# A nanobody against Vibrio TilS

The nanobody covers a patch of strands, loops and helices on Vibrio TilS, the tRNA lysidine(34) synthetase. This surface mixes hydrophobic and charged side chains with exposed backbone.

Target: RAIQTDTALLLPEQLGELTLSTNSEQATIAMPPHPELLRVTFNPEGLSAHPTTRNHSRKLKKLFQEYNVPSWLRRQIPILMYQDQVVAVGDLFVDQAFSGQDCELIWRKSL

Starting nanobody: QVQLVESGGGLVQAGGSLRLSCAASGRALSNFAMGWFRQAQGKEREFVATISWLGTRTYYTNSVKGRFTISRDDATNTVYLQMNSLKPEDTAIYYCAAFGGFSLGPLTREKKYDYWGQGTQVTVSS

This is the structural model for those sequences.
């Protein structure tokens, strides 16, 4: 799913909404050169990422295990993508390659 | 929709410890990121500690790092603030706050929080 800055993306199945906010003093994500290519997925299969707190890239399956993410939540956590690259995994980390101060990923869950 | 009630405050001598509790009702805390804020008399309310929705990230204001620990127990619907090595400067009303979601920033801005408790007084005597 495509995501645009400063516009809420409504998520399916009452998961709430995502916002990629550029008006934040607490931004943690660098804006890629072509922001129109940003997408959101909930499918971690086959993906790898390099969290800023790690020394090397890992499969998301392994990262979920390392972060003690319950198995039933692993397909409910939003993943911000730029083309084939993981930018950020919700609540857990920003990828080292996309770390910066341009925007903040905010998820408001349905309550 | 969610009600937050703080407890565990009181009077303690400098160097002592207190554990604050924030009990939630109405909604499960497993849907929320949580924070503790405090307001000393005559000052603006300030961020103390936050814990992310999944509990994987915590952030502390500099003056409390190494002394305070935020934790959550979703099974009992409660968030804690363990306060060790207390100083007179820690004297304040402490508030629990809830945000239904996450941000990959430190969640230190109070305007992000939708639900607030009434506060509990902590007084540290010298």
């Amino acid at each position: 799913r495509a995501i645009q800055t400063d516009t809420a993306l409504l998520l399916p199945e009452q998961l709430g909404e995502l916002t990629l906010s550029t008006n934040s003093e607490q931004a943690t994500i660098a804006m890629p050169p072509h922001p129109e290519l940003l997408r959101v997925t909930f499918n971690p299969e086959g993906l790898s990422a390099h969290p800023t707190t790690r020394n090397h890239s890992r499969k998301l399956k392994k990262l979920f295990q390392e972060y003690n993410v319950p198995s039933w939540l692993r397909r409910q956590i939003p993943i911000l993508m730029y083309q084939d690259q993981v930018v950020a995994v919700g609540d857990l980390f920003v990828d080292q390659a996309f770390s910066g101060q341009d925007c903040e990923l905010i998820w408001r869950k349905s309550l | 929709q969610v009600q937050l009630v703080e407890s565990g405050g009181g009077l303690v001598q400098a160097g002592g410890s207190l554990r604050l509790s924030c009990a939630a009702s109405g909604r499960a805390l497993s849907n929320f990121a949580m924070g503790w804020f405090r307001q000393a008399q005559g000052k603006e309310r300030e961020f103390v500690a936050t814990i992310s929705w999944l509990g994987t990230r915590t952030y502390y204001t500099n003056s409390v790092k190494g002394r305070f620990t935020i934790s959550r127990d979703d099974a009992t619907n409660t968030v804690y603030l363990q306060m060790n090595s207390l100083k007179p400067e820690d004297t304040a009303i402490y508030y629990c706050a809830a945000f239904g979601g996450f941000s990959l920033g430190p969640l230190t801005r109070e305007k992000k929080y939708d639900y607030w408790g009434q506060g509990t007084q902590v007084t540290v005597s010298s």

All structures and outcomes here come from computation rather than experiment. Numbering is sequential along each chain, not an antibody scheme. Every swap is in the nanobody, and each variant is made from and compared with the baseline, the best design so far.

## Variant 1

Q: What follows from G to L at position 101 and T to D at position 108, both in CDR3?

A: Computed binding goes down sharply. Binder G101 grazes target W107 and K109, and binder T108 hydrogen-bonds to target Q26. The variant has no reliable pose, so crowding and a lost bond are only guesses.

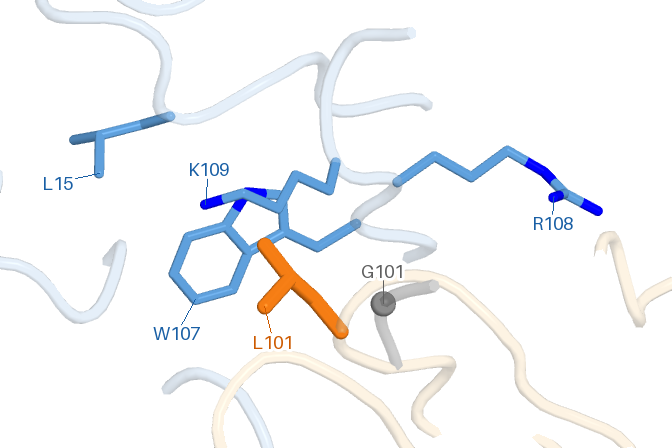
G to L at position 101, old side chain gray and new orange, with target W107 and K109 in blue. These views use one predicted model apiece and draw its polar contacts as dashes; the text counts only contacts that most of the models share.

## Variant 2

Q: How do W to M at position 53 and L to S at position 54 (CDR2) fare with S to G at position 103 (CDR3)?

A: The predicted effect is negative. The original CDR2 pair touches target D91, the tryptophan also reaches target W107 and K109, and binder S103 hydrogen-bonds to target E104. The new contacts are too uncertain to interpret.

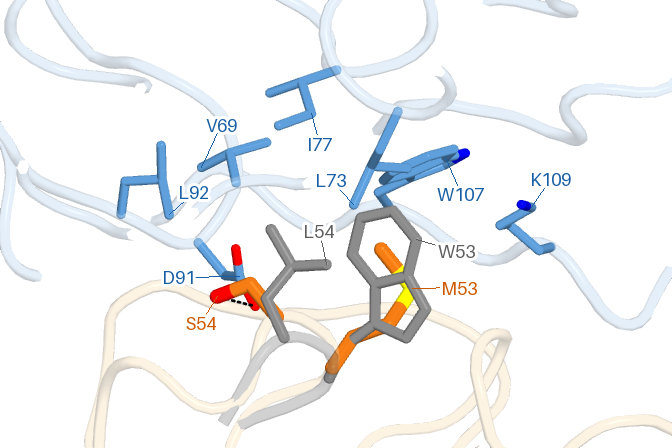
W to M at position 53 and L to S at position 54, with target D91, W107 and K109.

## Variant 3

Q: What about L to R at position 107 and T to L at position 108, in CDR3?

A: Computed binding goes far down, with no dependable pose. Both original residues sit by target Q26. Leucine cannot replace threonine's side-chain hydrogen bond, which may contribute.

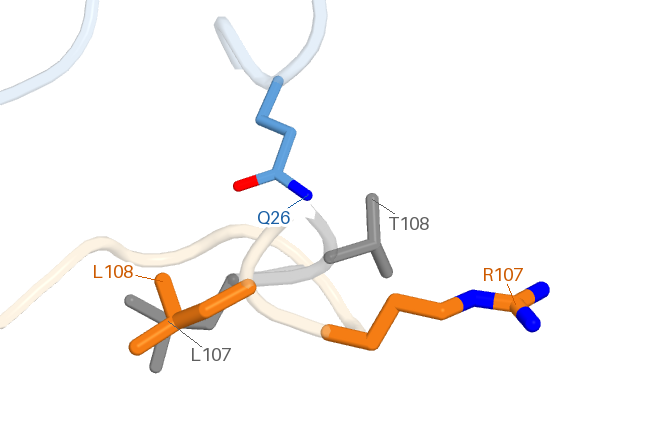
L to R at position 107 and T to L at position 108, with target Q26.

## Variant 4

Q: What comes of A to P at position 28 and N to D at position 31 (CDR1), plus G to L at position 100 (CDR3)?

A: Computed binding goes up, making this the baseline. Binder L100 keeps glycine's backbone hydrogen bond to target K109 and adds packing against target K109 and L111. Binder D31 trades packing for a backbone bond to that lysine, while position 28 stays without stable contact. Extra buried hydrocarbon may help, but no swap is isolated.

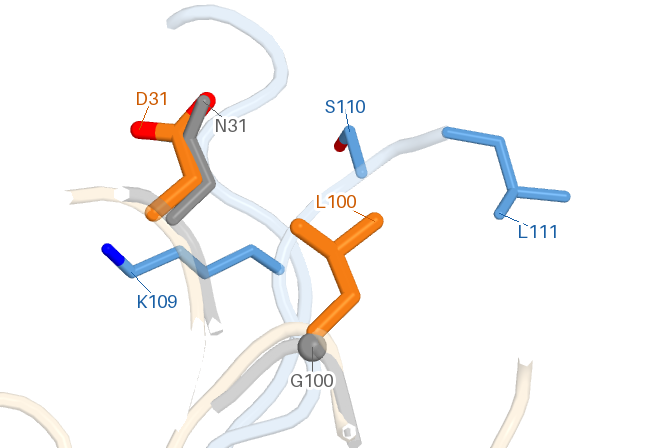
G to L at position 100 and N to D at position 31, with target K109, S110 and L111.

## Variant 5

Q: What do S to G at position 103 and P to L at position 106 do in CDR3?

A: The predicted effect is positive, and both carry forward. Glycine gives up the hydrogen bond to target E104. Position 106 moves from target Q26 to target I106, a hydrophobic pairing that may outweigh that loss, though either swap could also relax the loop.

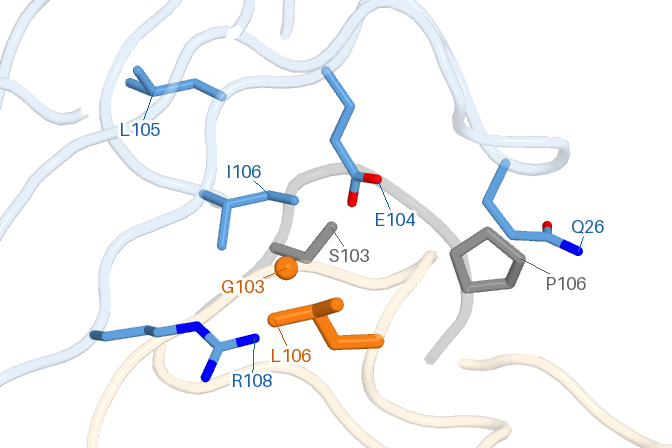
S to G at position 103 and P to L at position 106, with target Q26, E104 and I106.

## Variant 6

Q: How does L to S at position 54 fare alone?

A: Computed binding goes down. Serine adds a hydrogen bond to target D91 but loses leucine's contacts with target I77 and L92, suggesting that nonpolar packing is worth more here.

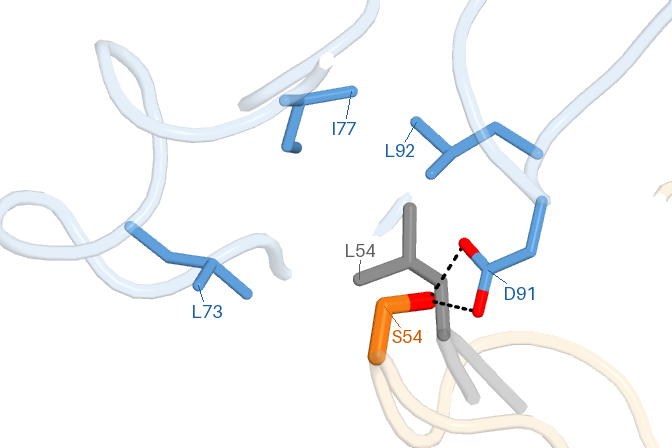
L to S at position 54, with target I77, D91 and L92.

## Variant 7

Q: What follows from D to N at position 31, W to M at position 53 and L to E at position 100?

A: The predicted effect is strongly negative. Asparagine reaches target W72, but methionine keeps only target L73 among tryptophan's partners. Glutamate retains the backbone bond while losing target L111. Reduced hydrophobic cover is a plausible cause.

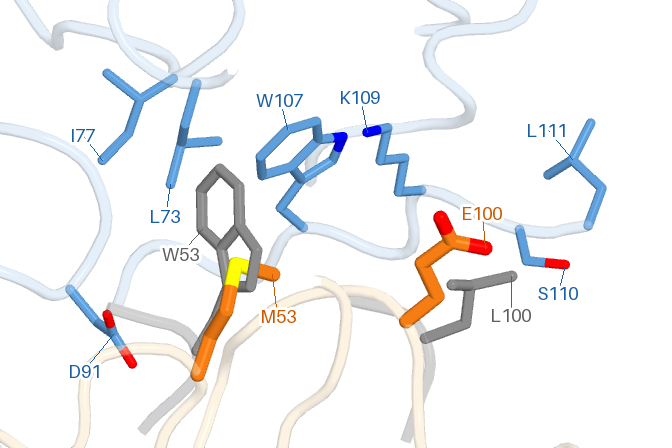
L to E at position 100 and W to M at position 53, with target L73, K109 and L111.

## Variant 8

Q: What does K to E at position 111, in CDR3, do?

A: Computed binding goes up, and the swap joins the baseline. The charge reverses, but neither residue steadily touches the target, so contacts do not explain the gain.

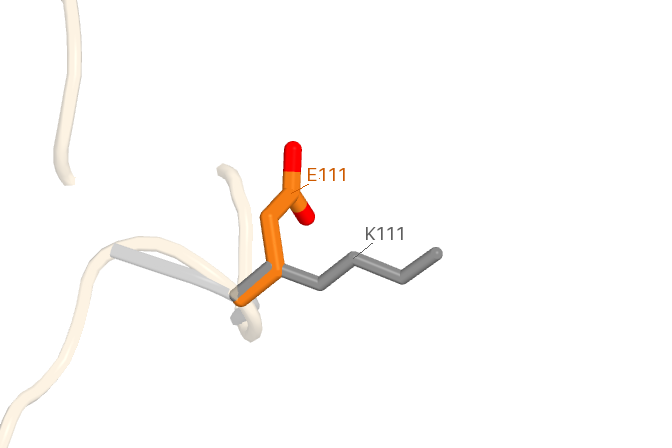
K to E at position 111, with no target residue near enough to draw.

## Variant 9

Q: What about W to L at position 53 with G to V at position 105, in CDR3?

A: Computed binding goes down steeply. Leucine keeps the backbone bond to target D91 but lacks the broad ring that lies against target L73, I77, W107 and K109. Valine meets target Q26, yet may strain a loop suited to glycine.

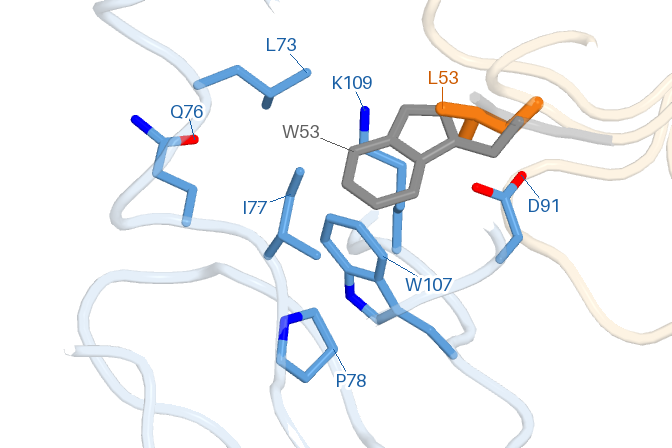
W to L at position 53, with target L73, I77, W107 and K109.

## Variant 10

Q: What happens with L to F at position 54?

A: A large negative effect is predicted. Phenylalanine touches target L73 instead of I77, and binder positions 53 and 54 both lose their backbone bonds to target D91. The ring seems too bulky for this spot.

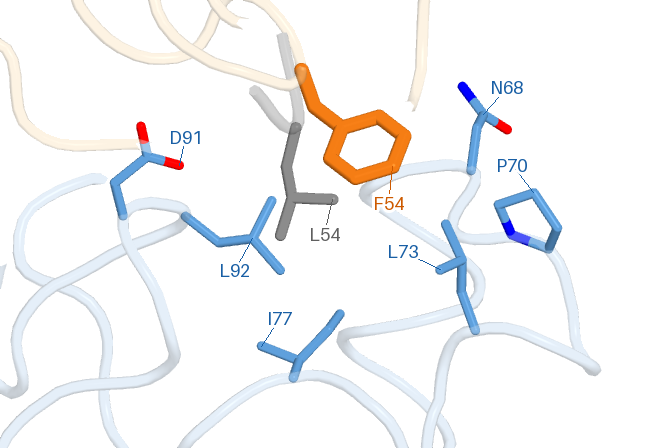
L to F at position 54, with target L73, I77, D91 and L92.

## Variant 11

Q: How do W to D at position 53, L to H at position 100 and L to R at position 106 fare?

A: Computed binding goes far down, and the pose shifts. Aspartate forms a salt bridge with target K109 but probably repels nearby target D91. Histidine loses target L111 and arginine loses target I106, so hydrophobic contact suffers at each site.

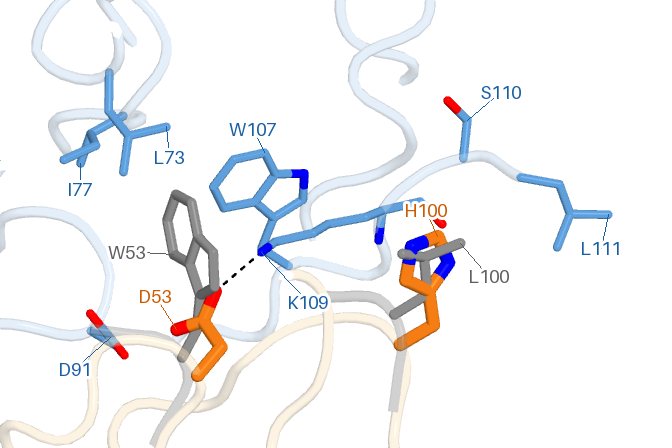
W to D at position 53 and L to H at position 100, with target D91, K109 and L111.

## Variant 12

Q: What does T to F at position 56, in CDR2, do?

A: Its predicted effect is negative. Both residues rest against target Y67 and L92, but only threonine hydrogen-bonds to the backbone of target D91 and L92. The missing hydroxyl is the likely cost.

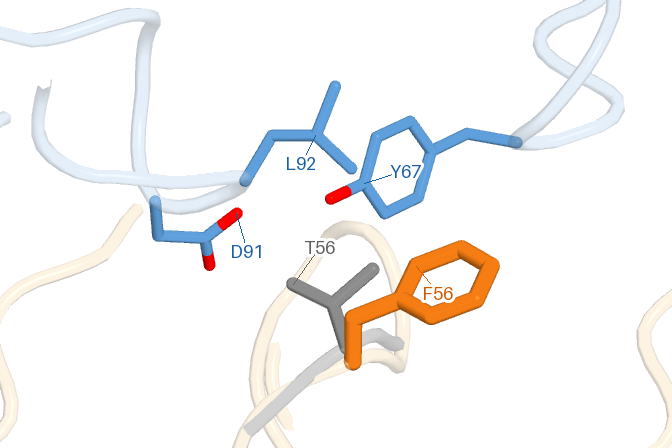
T to F at position 56, with target Y67, D91 and L92.

## Variant 13

Q: What comes of pairing W to M at position 53 with L to S at position 54?

A: Computed binding goes down. Both backbone bonds to target D91 survive, and serine adds a side-chain bond. Tryptophan's packing disappears, however, and neither residue reaches target I77, which may explain the drop.

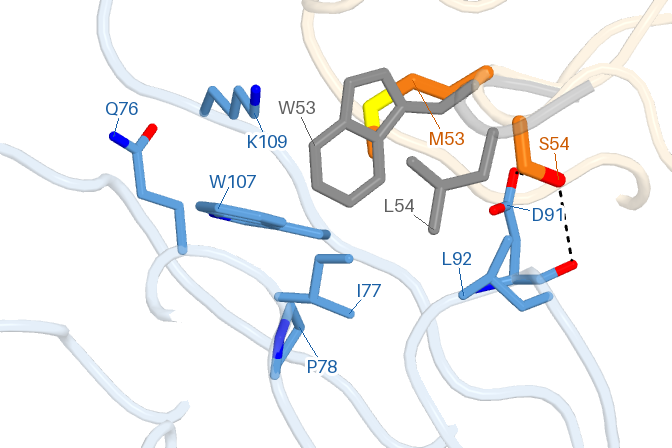
W to M at position 53 and L to S at position 54, with target I77, D91 and W107.

## Variant 14

Q: What about L to R at position 104, in CDR3?

A: The predicted effect is strongly negative. Arginine keeps the packing against target Q26 and the backbone bond to target E104, and adds a hydrogen bond to that glutamine. Binder S52 and Y59 lose contacts, but this hardly explains so large a drop.

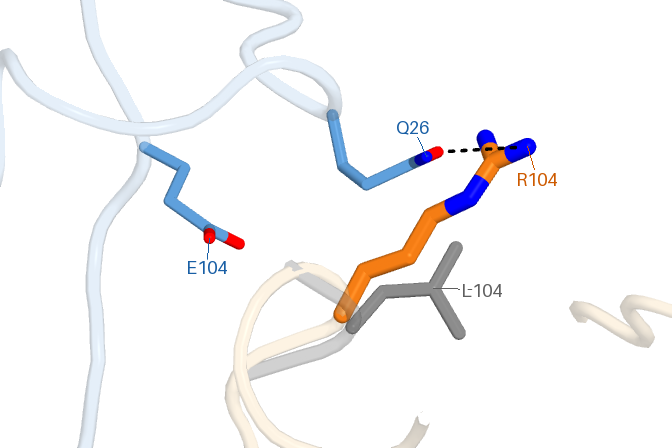
L to R at position 104, with target Q26 and E104.

## Variant 15

Q: How does L to S at position 54 fare with R to Q at position 109, in CDR3?

A: Computed binding goes down. Serine again bonds to target D91 and loses target I77, while binder W53 loses target W107 and K109. Binder position 109 has no stable contact either way, so variant 6 points to serine as the likelier cause.

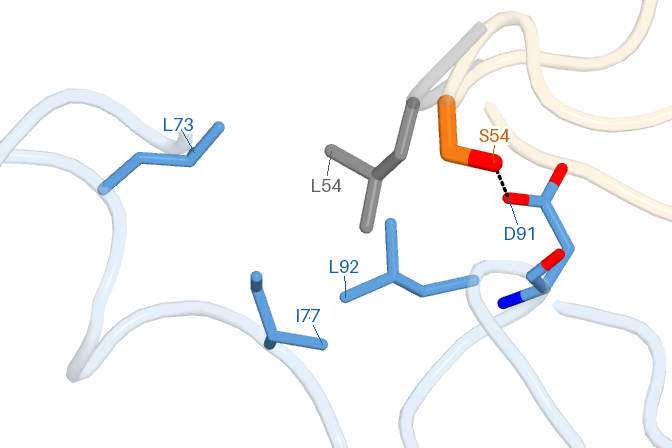
L to S at position 54, with target I77, D91 and L92.

## Variant 16

Q: What follows from Y to L at position 59 (CDR2), L to N at position 104 and G to F at position 105?

A: A negative effect is predicted. Binder L59 only brushes target Q26, where tyrosine nestles, while asparagine adds a bond to that glutamine's backbone. Both backbone bonds to target E104 persist, leaving the cause unclear.

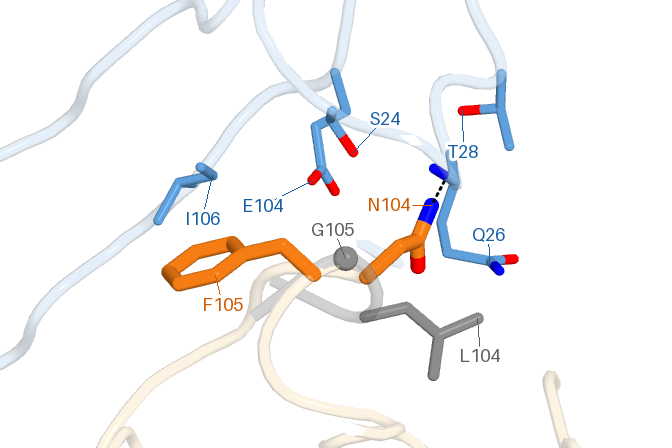
G to F at position 105 and L to N at position 104, with target Q26 and E104.

## Variant 17

Q: What happens with S to D at position 52 (CDR2), plus F to Y at position 102 and L to H at position 104 (CDR3)?

A: Computed binding goes down sharply, with no trustworthy pose. In the baseline, binder S52 touches target D91, binder F102 sits among target P78, L105, I106 and W107, and binder L104 meets target Q26. Charge repulsion and a buried hydroxyl are possible causes.

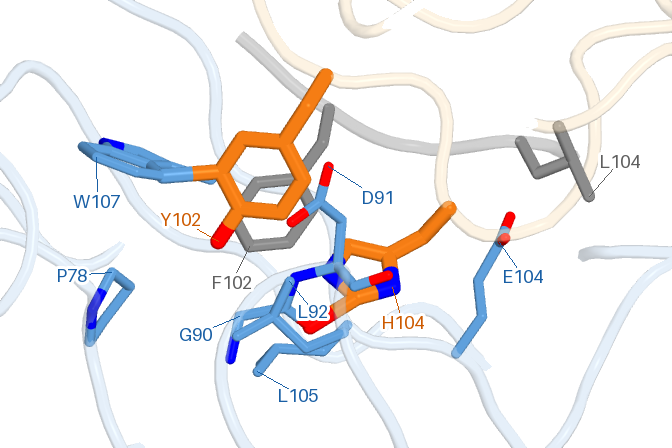
F to Y at position 102 and L to H at position 104, with target P78, E104, L105 and W107.

## The resulting design

Variant 8 is the best overall, with computed binding far above the start. It combines the swaps of variants 4, 5 and 8, giving binder P28, D31, L100, G103, L106 and E111.

Final nanobody: QVQLVESGGGLVQAGGSLRLSCAASGRPLSDFAMGWFRQAQGKEREFVATISWLGTRTYYTNSVKGRFTISRDDATNTVYLQMNSLKPEDTAIYYCAAFLGFGLGLLTREEKYDYWGQGTQVTVSS

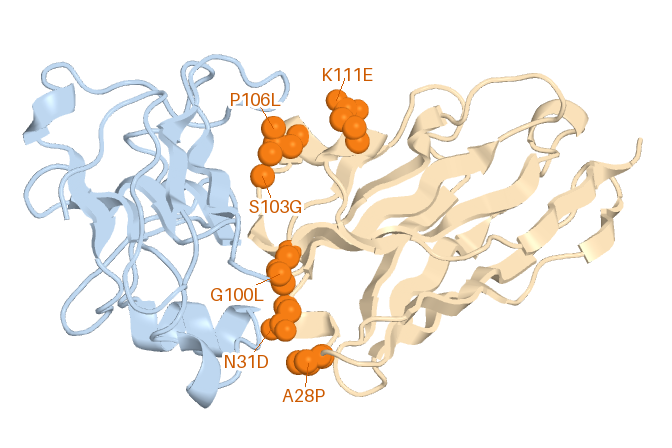
The final complex, target pale blue and binder pale orange, with changed side chains as orange spheres.

## What this target wants

In CDR2, the predictions favor a broad aromatic at 53, a medium aliphatic at 54 and a small hydroxyl-bearing residue at 56. Together these cover target Y67, L73, I77 and L92 while hydrogen-bonding around target D91.

In CDR3, the favored design pairs the backbones of L100 and F102 with target K109 and W107, and seats the phenyl ring in a largely nonpolar pocket. Binder L100 and L106 cover target L111 and I106, though neither is tested alone. Binder D114, never varied, forms a salt bridge with target R108. Leucine is preferred at binder position 104, and glutamate over lysine at 111.

The predictions argue against shrinking binder W53, serine or phenylalanine at 54, phenylalanine at 56 and arginine at 104. An added hydrogen bond or salt bridge repeatedly fails to make up for lost hydrophobic fit.